# Nanobody variants against a RelE/ParE family toxin

The target was a bacterial type II toxin-antitoxin system RelE/ParE family toxin.

Target sequence: MNFGVRTTPEADAQVRAIDGWWRQHRTAAPALFFDELEAAFSLISHAPDLGHSYRRSPIAGTRRVLLPRTRYHVYYVPLDGVVVVLAVWYAKRGNGPPLRLL

Starting nanobody, numbered sequentially along the chain: QLQLVESGGGLVQAGGSMRLSCAASRNISWPVMGWHRQAPGKQRELVAKIDDGDIDYADSVKGRFTISRDNTKNTVYLQMNSLKVEDTAVYYCAAYNKLRRETYWGQGTQVTVSS

Predicted complex (target, then binder):
């Protein structure tokens, strides 16, 4: 069963900013971030439990997956039939992302 | 690259029914999926869209058309009932990528409703 994938307004803004930056500053592989992001959405749609638990989240059940080459995490929470993407955040950033469902 | 292929169009008598299918080459669980149509000499118009749990219809088709999605087949359907001559158009499957503000289109399938 494939879960629907939704993004929060915060995640939308983060994705657009990262993709814009990537395309402007990584001209040898300008689509790489978005390509990896789409592969991750397909993965969490098919297998929402494969991501690693992220216990520092104020939202129970938060998981994350790593984008292997661009090194961003996709933070999400599985619900009944839907996966909600909460944030997309560079893995080496010192503080974690702000996570909100409300 | 996402590819969308429509099928199920053809000729149908007014008052009849027809079901269109749109097969996607990749997972469609996250883009907004929809059907648009374009009658000769007119602009392409939205017919129906499905955004996860939210479904929207053009006023002209409410109560007659039903959009649905089968996640196991990566397929979107448009069930068209009580067809009218005014429904004659080329019907296009669409996927809207809100994150890139881009729309991917199928090649379209002709629906012709005769009186």
């Amino acid at each position: 069963m494939n879960f629907g994938v939704r993004t929060t307004p915060e995640a939308d803004a983060q994705v657009r900013a990262i993709d814009g930056w990537w395309r402007q500053h990584r001209t040898a592989a300008p689509a790489l971030f978005f390509d990896e992001l789409e592969a991750a959405f397909s993965l969490i749609s098919h297998a929402p439990d494969l991501g690693h638990s992220y216990r520092r989240s104020p939202i129970a059940g938060t998981r994350r997956v790593l984008l292997p080459r661009t090194r961003y995490h996709v933070y999400y929470v599985p619900l009944d039939g839907v996966v909600v993407v909460l944030a997309v955040w560079y893995a080496k950033r010192g503080n974690g992302p702000p996570l909100r469902l409300l | 690259q996402l590819q969308l292929v429509e099928s199920g169009g053809g000729l149908v008598q007014a008052g009849g029914s027809m079901r269109l299918s749109c097969a996607a080459s990749r997972n469609i669980s996250w883009p907004v999926m929809g059907w648009h149509r374009q009658a000769p000499g007119k602009q392409r118009e939205l017919v129906a869209k499905i955004d996860d749990g939210d479904i929207d219809y053009a006023d002209s088709v409410k109560g007659r058309f039903t959009i649905s999605r089968d996640n196991t087949k990566n397929t979107v359907y448009l069930q068209m009932n009580s067809l009218k001559v005014e429904d004659t158009a080329v019907y296009y499957c669409a996927a809207y990528n809100k994150l890139r503000r881009e729309t991917y289109w199928g090649q379209g399938t002709q629906v012709t409703v005769s009186s």

All structures and binding outcomes here came from prediction, and none was measured.

## Round 1: Leu99→Ile

The starting design served as the reference, and its CDR3 residue Leu99 rested against the target's Asp12, Val15, Phe34 and Phe41. Swapping it for isoleucine was predicted to impair binding severely. No reliable pose emerged, but branching next to the backbone may have spoiled the fit against this largely hydrophobic patch.

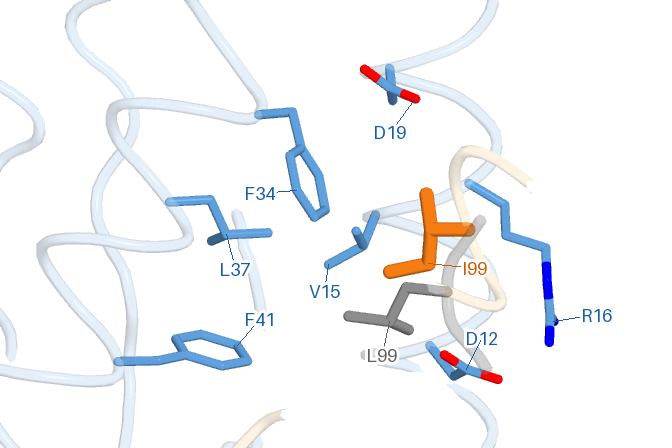
Leu99→Ile, with the old side chain gray, the new one orange, and target residues including Val15, Phe34 and Phe41 blue. In every panel, a dashed line is a polar contact in that particular model; the text goes by what most predictions agree on, which may be fewer bonds.

## Round 2: Leu99→Val

Valine replaced the same leucine, next to the target's Val15 and Phe34. The calculation strongly disfavored it and left the binder's placement uncertain. Valine shares isoleucine's early branch and is smaller, so it probably lacked leucine's reach.

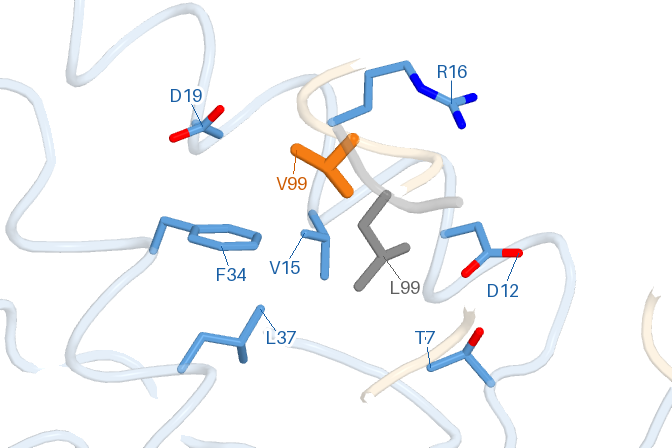
Leu99→Val near target residues Asp12, Val15 and Phe34.

## Round 3: Lys98→Trp

Lys98 in CDR3 hydrogen-bonded to the target's Thr7, formed a salt bridge with Asp12 and had a backbone hydrogen bond to Arg16. The predicted effect of tryptophan was strongly negative. The pose was unreliable, though losing the charge that complemented Asp12 was a plausible cause.

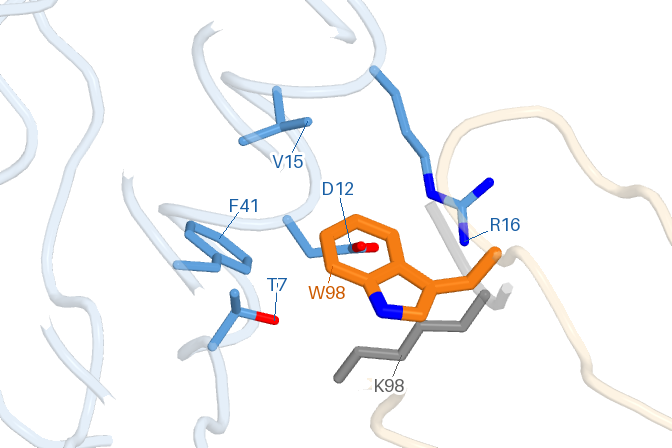
Lys98→Trp beside the target's Thr7, Asp12 and Arg16.

## Round 4: Asn27→Leu

In CDR1, Asn27 lay against the target's Ser42. Leucine was heavily disfavored by the calculation, with no trustworthy complex to inspect. It resembles asparagine in size, so the missing polar amide or different backbone preferences may have mattered.

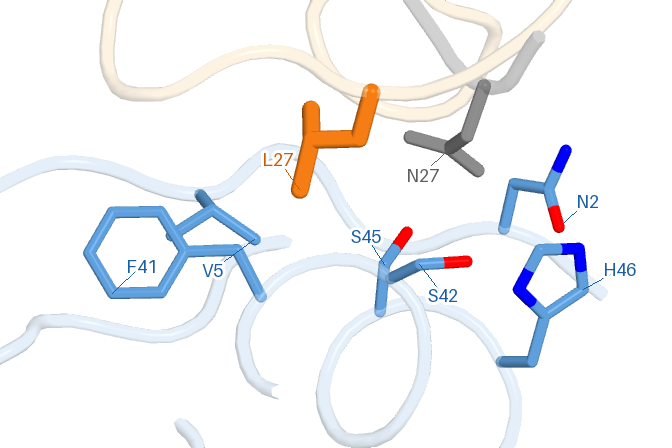
Asn27→Leu with target residues Ser42, Ser45 and His46.

## Round 5: Ser29→Phe

Ser29 in CDR1 made a backbone-to-backbone hydrogen bond with Val5 on a target strand and also hydrogen-bonded to the target's Ser45. Phenylalanine was predicted to impair binding sharply. Its contacts could not be assigned with confidence, but a bulky ring could have kept the backbones apart.

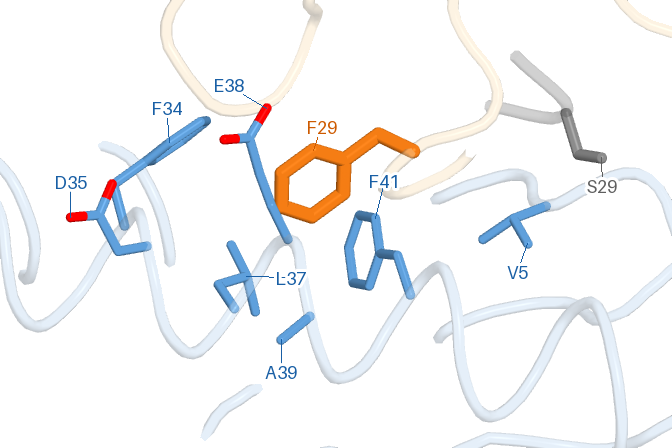
Ser29→Phe laid onto the reference pose, near the target's Val5, Glu38 and Phe41.

## Round 6: Trp30→Tyr

Trp30 in CDR1 covered the target's Val5, Phe34, Glu38 and Phe41. Tyrosine had a large negative predicted effect and gave no dependable pose. Its smaller ring perhaps could not span the surface between strand and helix.

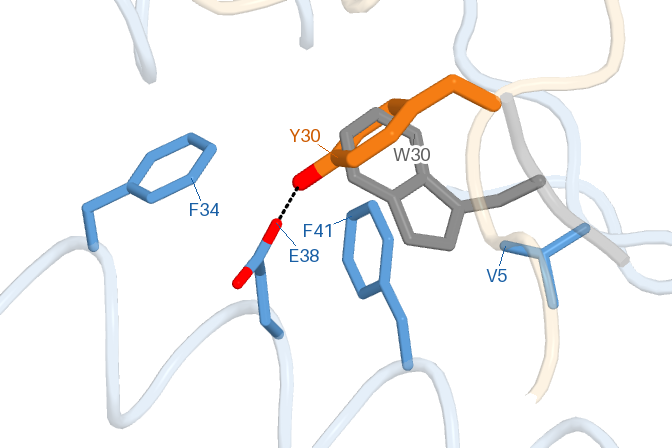
Trp30→Tyr among target residues Val5, Phe34, Glu38 and Phe41.

## Round 7: Asn27→Gly

This swap removed the Asn27 side chain from beside the target's Ser42. The calculation strongly disfavored the variant and could not place it reliably. Like leucine, glycine lacks the amide, and it may also have loosened CDR1.

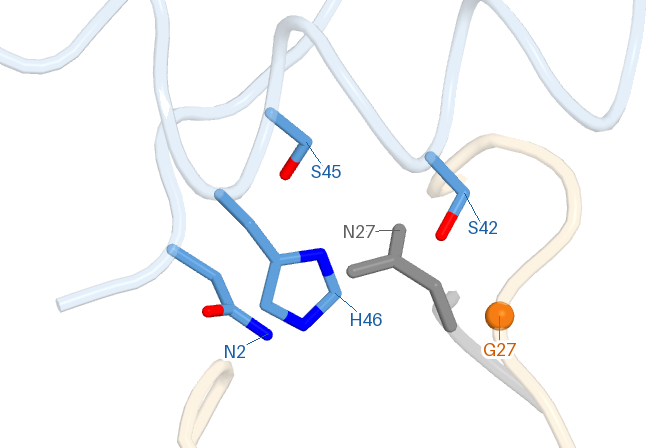
Asn27→Gly overlaid on the reference pose, with the target's Ser42 and Ser45.

## Round 8: Trp30→Ile

Isoleucine took the place of the indole that contacted the target's Val5, Phe34, Glu38 and Phe41. It was predicted to impair binding greatly. Although the geometry was uncertain, the result suggested that hydrophobicity alone could not replace a broad, flat ring.

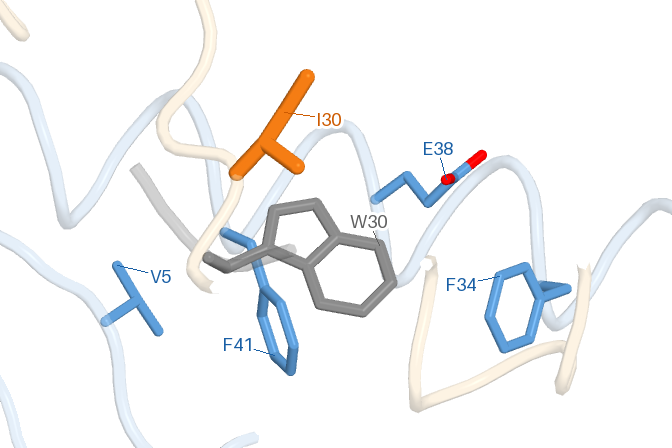
Trp30→Ile laid onto the reference pose, beside the target's Val5, Phe34 and Phe41.

## Round 9: Arg100→Lys

Arg100 in CDR3 formed a salt bridge with the target's Asp19 and leaned on Phe34 and the like-charged Arg23. The predicted effect of lysine was strongly negative, and the complex was poorly defined. Since the charge was retained, arginine's length or flat guanidinium group probably mattered.

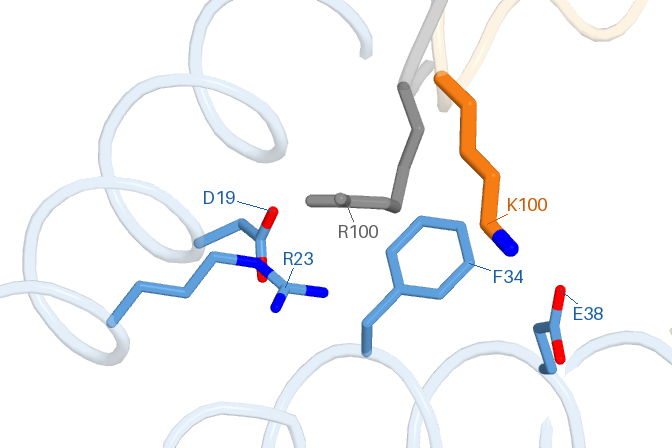
Arg100→Lys with target residues Asp19, Arg23 and Phe34.

## Round 10: Asn97→Pro

Asn97 in CDR3 touched the target's Phe34. Proline was heavily disfavored by the calculation, which found no convincing arrangement. Proline restricts the backbone and removes its amide hydrogen, so it may have distorted the loop.

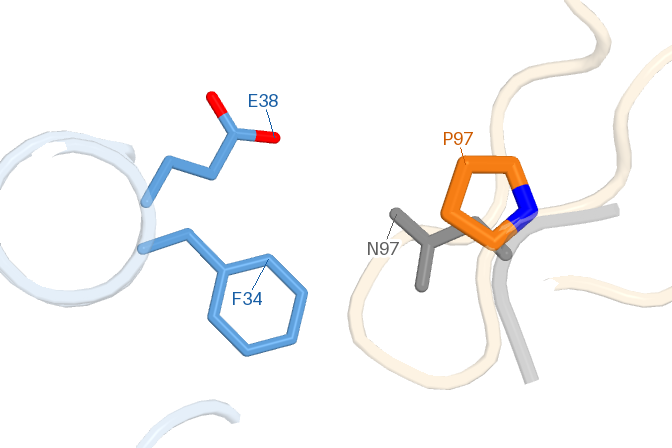
Asn97→Pro near the target's Phe34 and Glu38.

## Round 11: Trp30→Arg

This swap put a positive charge where Trp30 met the target's Glu38 and its hydrophobic neighbors. It was predicted to impair binding severely, leaving no credible pose. Any attraction to Glu38 apparently could not repay the lost aromatic packing.

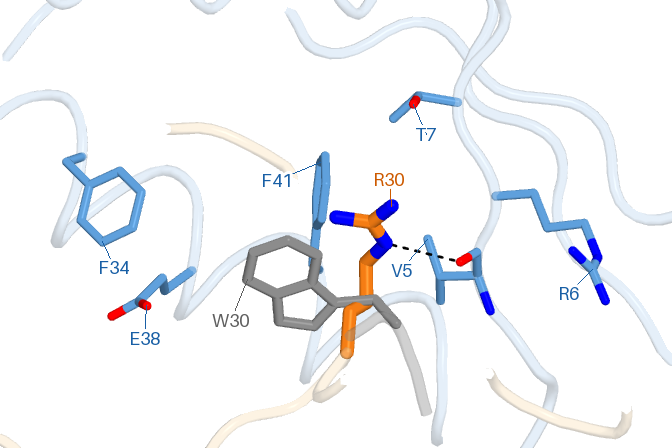
Trp30→Arg with target residues Val5, Phe34, Glu38 and Phe41.

## Round 12: Asp52→Phe

In the reference, still the starting design, Asp52 of CDR2 formed a salt bridge with the target's Arg6. Phenylalanine was predicted to improve binding, and this variant became the reference.

The new ring lay along the target strand at Gly4, Val5 and Arg6. Glycine leaves the backbone accessible, and arginine offers a nonpolar stem. Covering that surface was probably worth more than a salt bridge that had to compete with water.

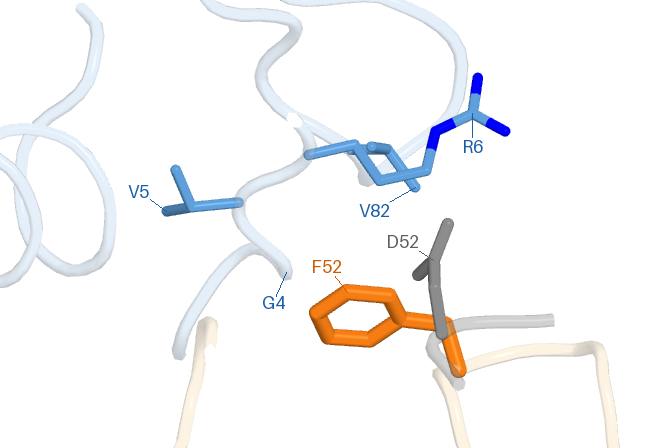
Asp52→Phe beside the target's Gly4, Val5, Arg6 and Val82.

## Round 13: Lys98→Pro

With Phe52 carried forward, proline replaced the lysine that engaged the target's Thr7, Asp12 and Arg16. The predicted effect was large and negative, and the pose was doubtful. As with tryptophan, the lost salt bridge was a likely cause, perhaps compounded by backbone strain.

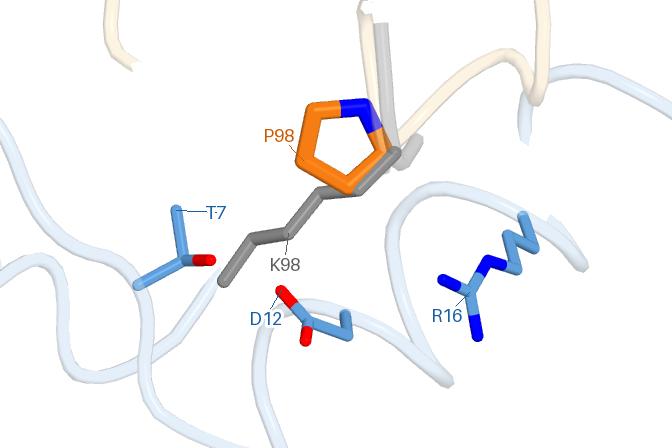
Lys98→Pro overlaid on the reference pose, with the target's Thr7, Asp12 and Arg16.

## Round 14: Arg100→Trp

Tryptophan replaced the arginine that paired with the target's Asp19 and sat against Arg23 and Phe34. The calculation strongly disfavored it and yielded no reliable contacts. Removing the repulsion from Arg23 seemingly could not offset losing the guanidinium group at Asp19.

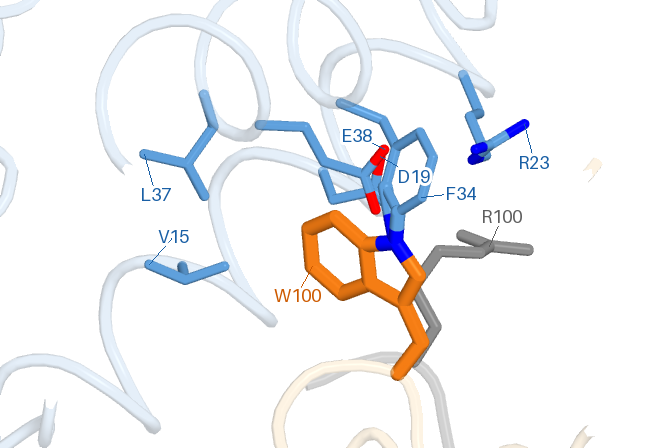
Arg100→Trp near target residues Asp19, Arg23 and Phe34.

## Round 15: Pro31→Tyr

Pro31 in CDR1 had no consistent contact with the target. Tyrosine was predicted to improve binding greatly, and it joined Phe52 in the new reference.

Tyr31 hydrogen-bonded to the target's Glu38, and nearby contacts changed too. The binder's Trp30 gained a hydrogen bond to Glu38 while losing its packing against Phe34, and its Asn27 gained hydrogen bonds to the target's Ser42 and Ser45. The benefit may have come from the new hydroxyl, from the loop resettling without proline, or from both.

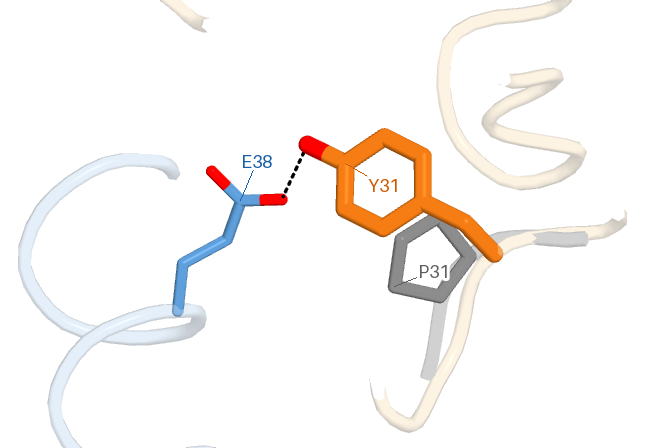
Pro31→Tyr with the target's Glu38.

## Round 16: Ser29→Gly

In the updated reference, Ser29 retained its backbone hydrogen bond with the target's Val5. Glycine had a strongly negative predicted effect and was not kept. It only grazed the target's Gly4 and Val5. Glycine can make the same backbone bond in principle, so its flexibility may have unsettled the pairing.

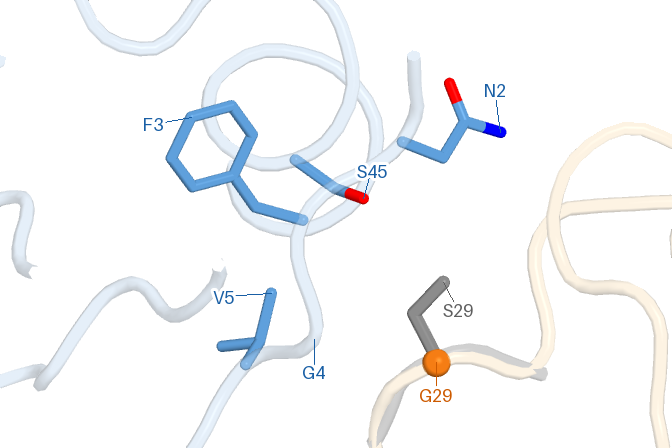
Ser29→Gly near target residues Gly4, Val5 and Ser45.

## The resulting design: Asp52→Phe with Pro31→Tyr

The best-ranked variant carried Asp52→Phe and Pro31→Tyr. The calculation favored it far above the start and modelled its interface with confidence.

Final sequence: QLQLVESGGGLVQAGGSMRLSCAASRNISWYVMGWHRQAPGKQRELVAKIDFGDIDYADSVKGRFTISRDNTKNTVYLQMNSLKVEDTAVYYCAAYNKLRRETYWGQGTQVTVSS

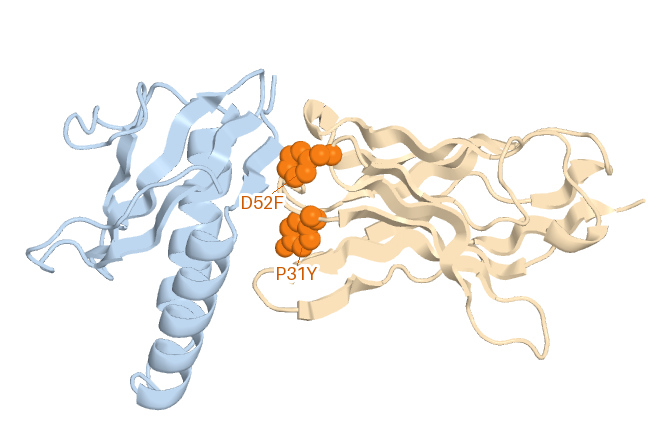
The whole final complex, with the target pale blue, the binder pale orange, and the side chains from Pro31→Tyr and Asp52→Phe as orange spheres.

## What this target wants from a binder

Along the target's strands, the predictions favored an aromatic ring at binder position 52, which in the final model covered Gly4, Val5, Arg6 and Val82. They also favored serine at position 29, small but less flexible than glycine, for backbone pairing with Val5.

Against the target's helices, the preferred CDR1 offered a polar amide at position 27 for Ser42 and Ser45, a broad tryptophan at 30 for Glu38 and Phe41, and a hydrogen-bonding tyrosine at 31 for Glu38. The preferred CDR3 kept Asn97, also hydrogen-bonded to Glu38 in the final model, and set Leu99 against Val15, Phe34 and Phe41. On either side of that leucine, Lys98 and Arg100 paired with the target's Asp12 and Asp19.

The predictions argued against leucine or glycine at binder position 27, bulk or glycine at 29, replacing the indole at 30, proline at 97 or 98, and tryptophan in place of the salt-bridging residues at 98 and 100. Even conservative swaps, such as Leu99→Ile and Arg100→Lys, were strongly disfavored, so side-chain shape appeared to matter alongside charge and hydrophobicity.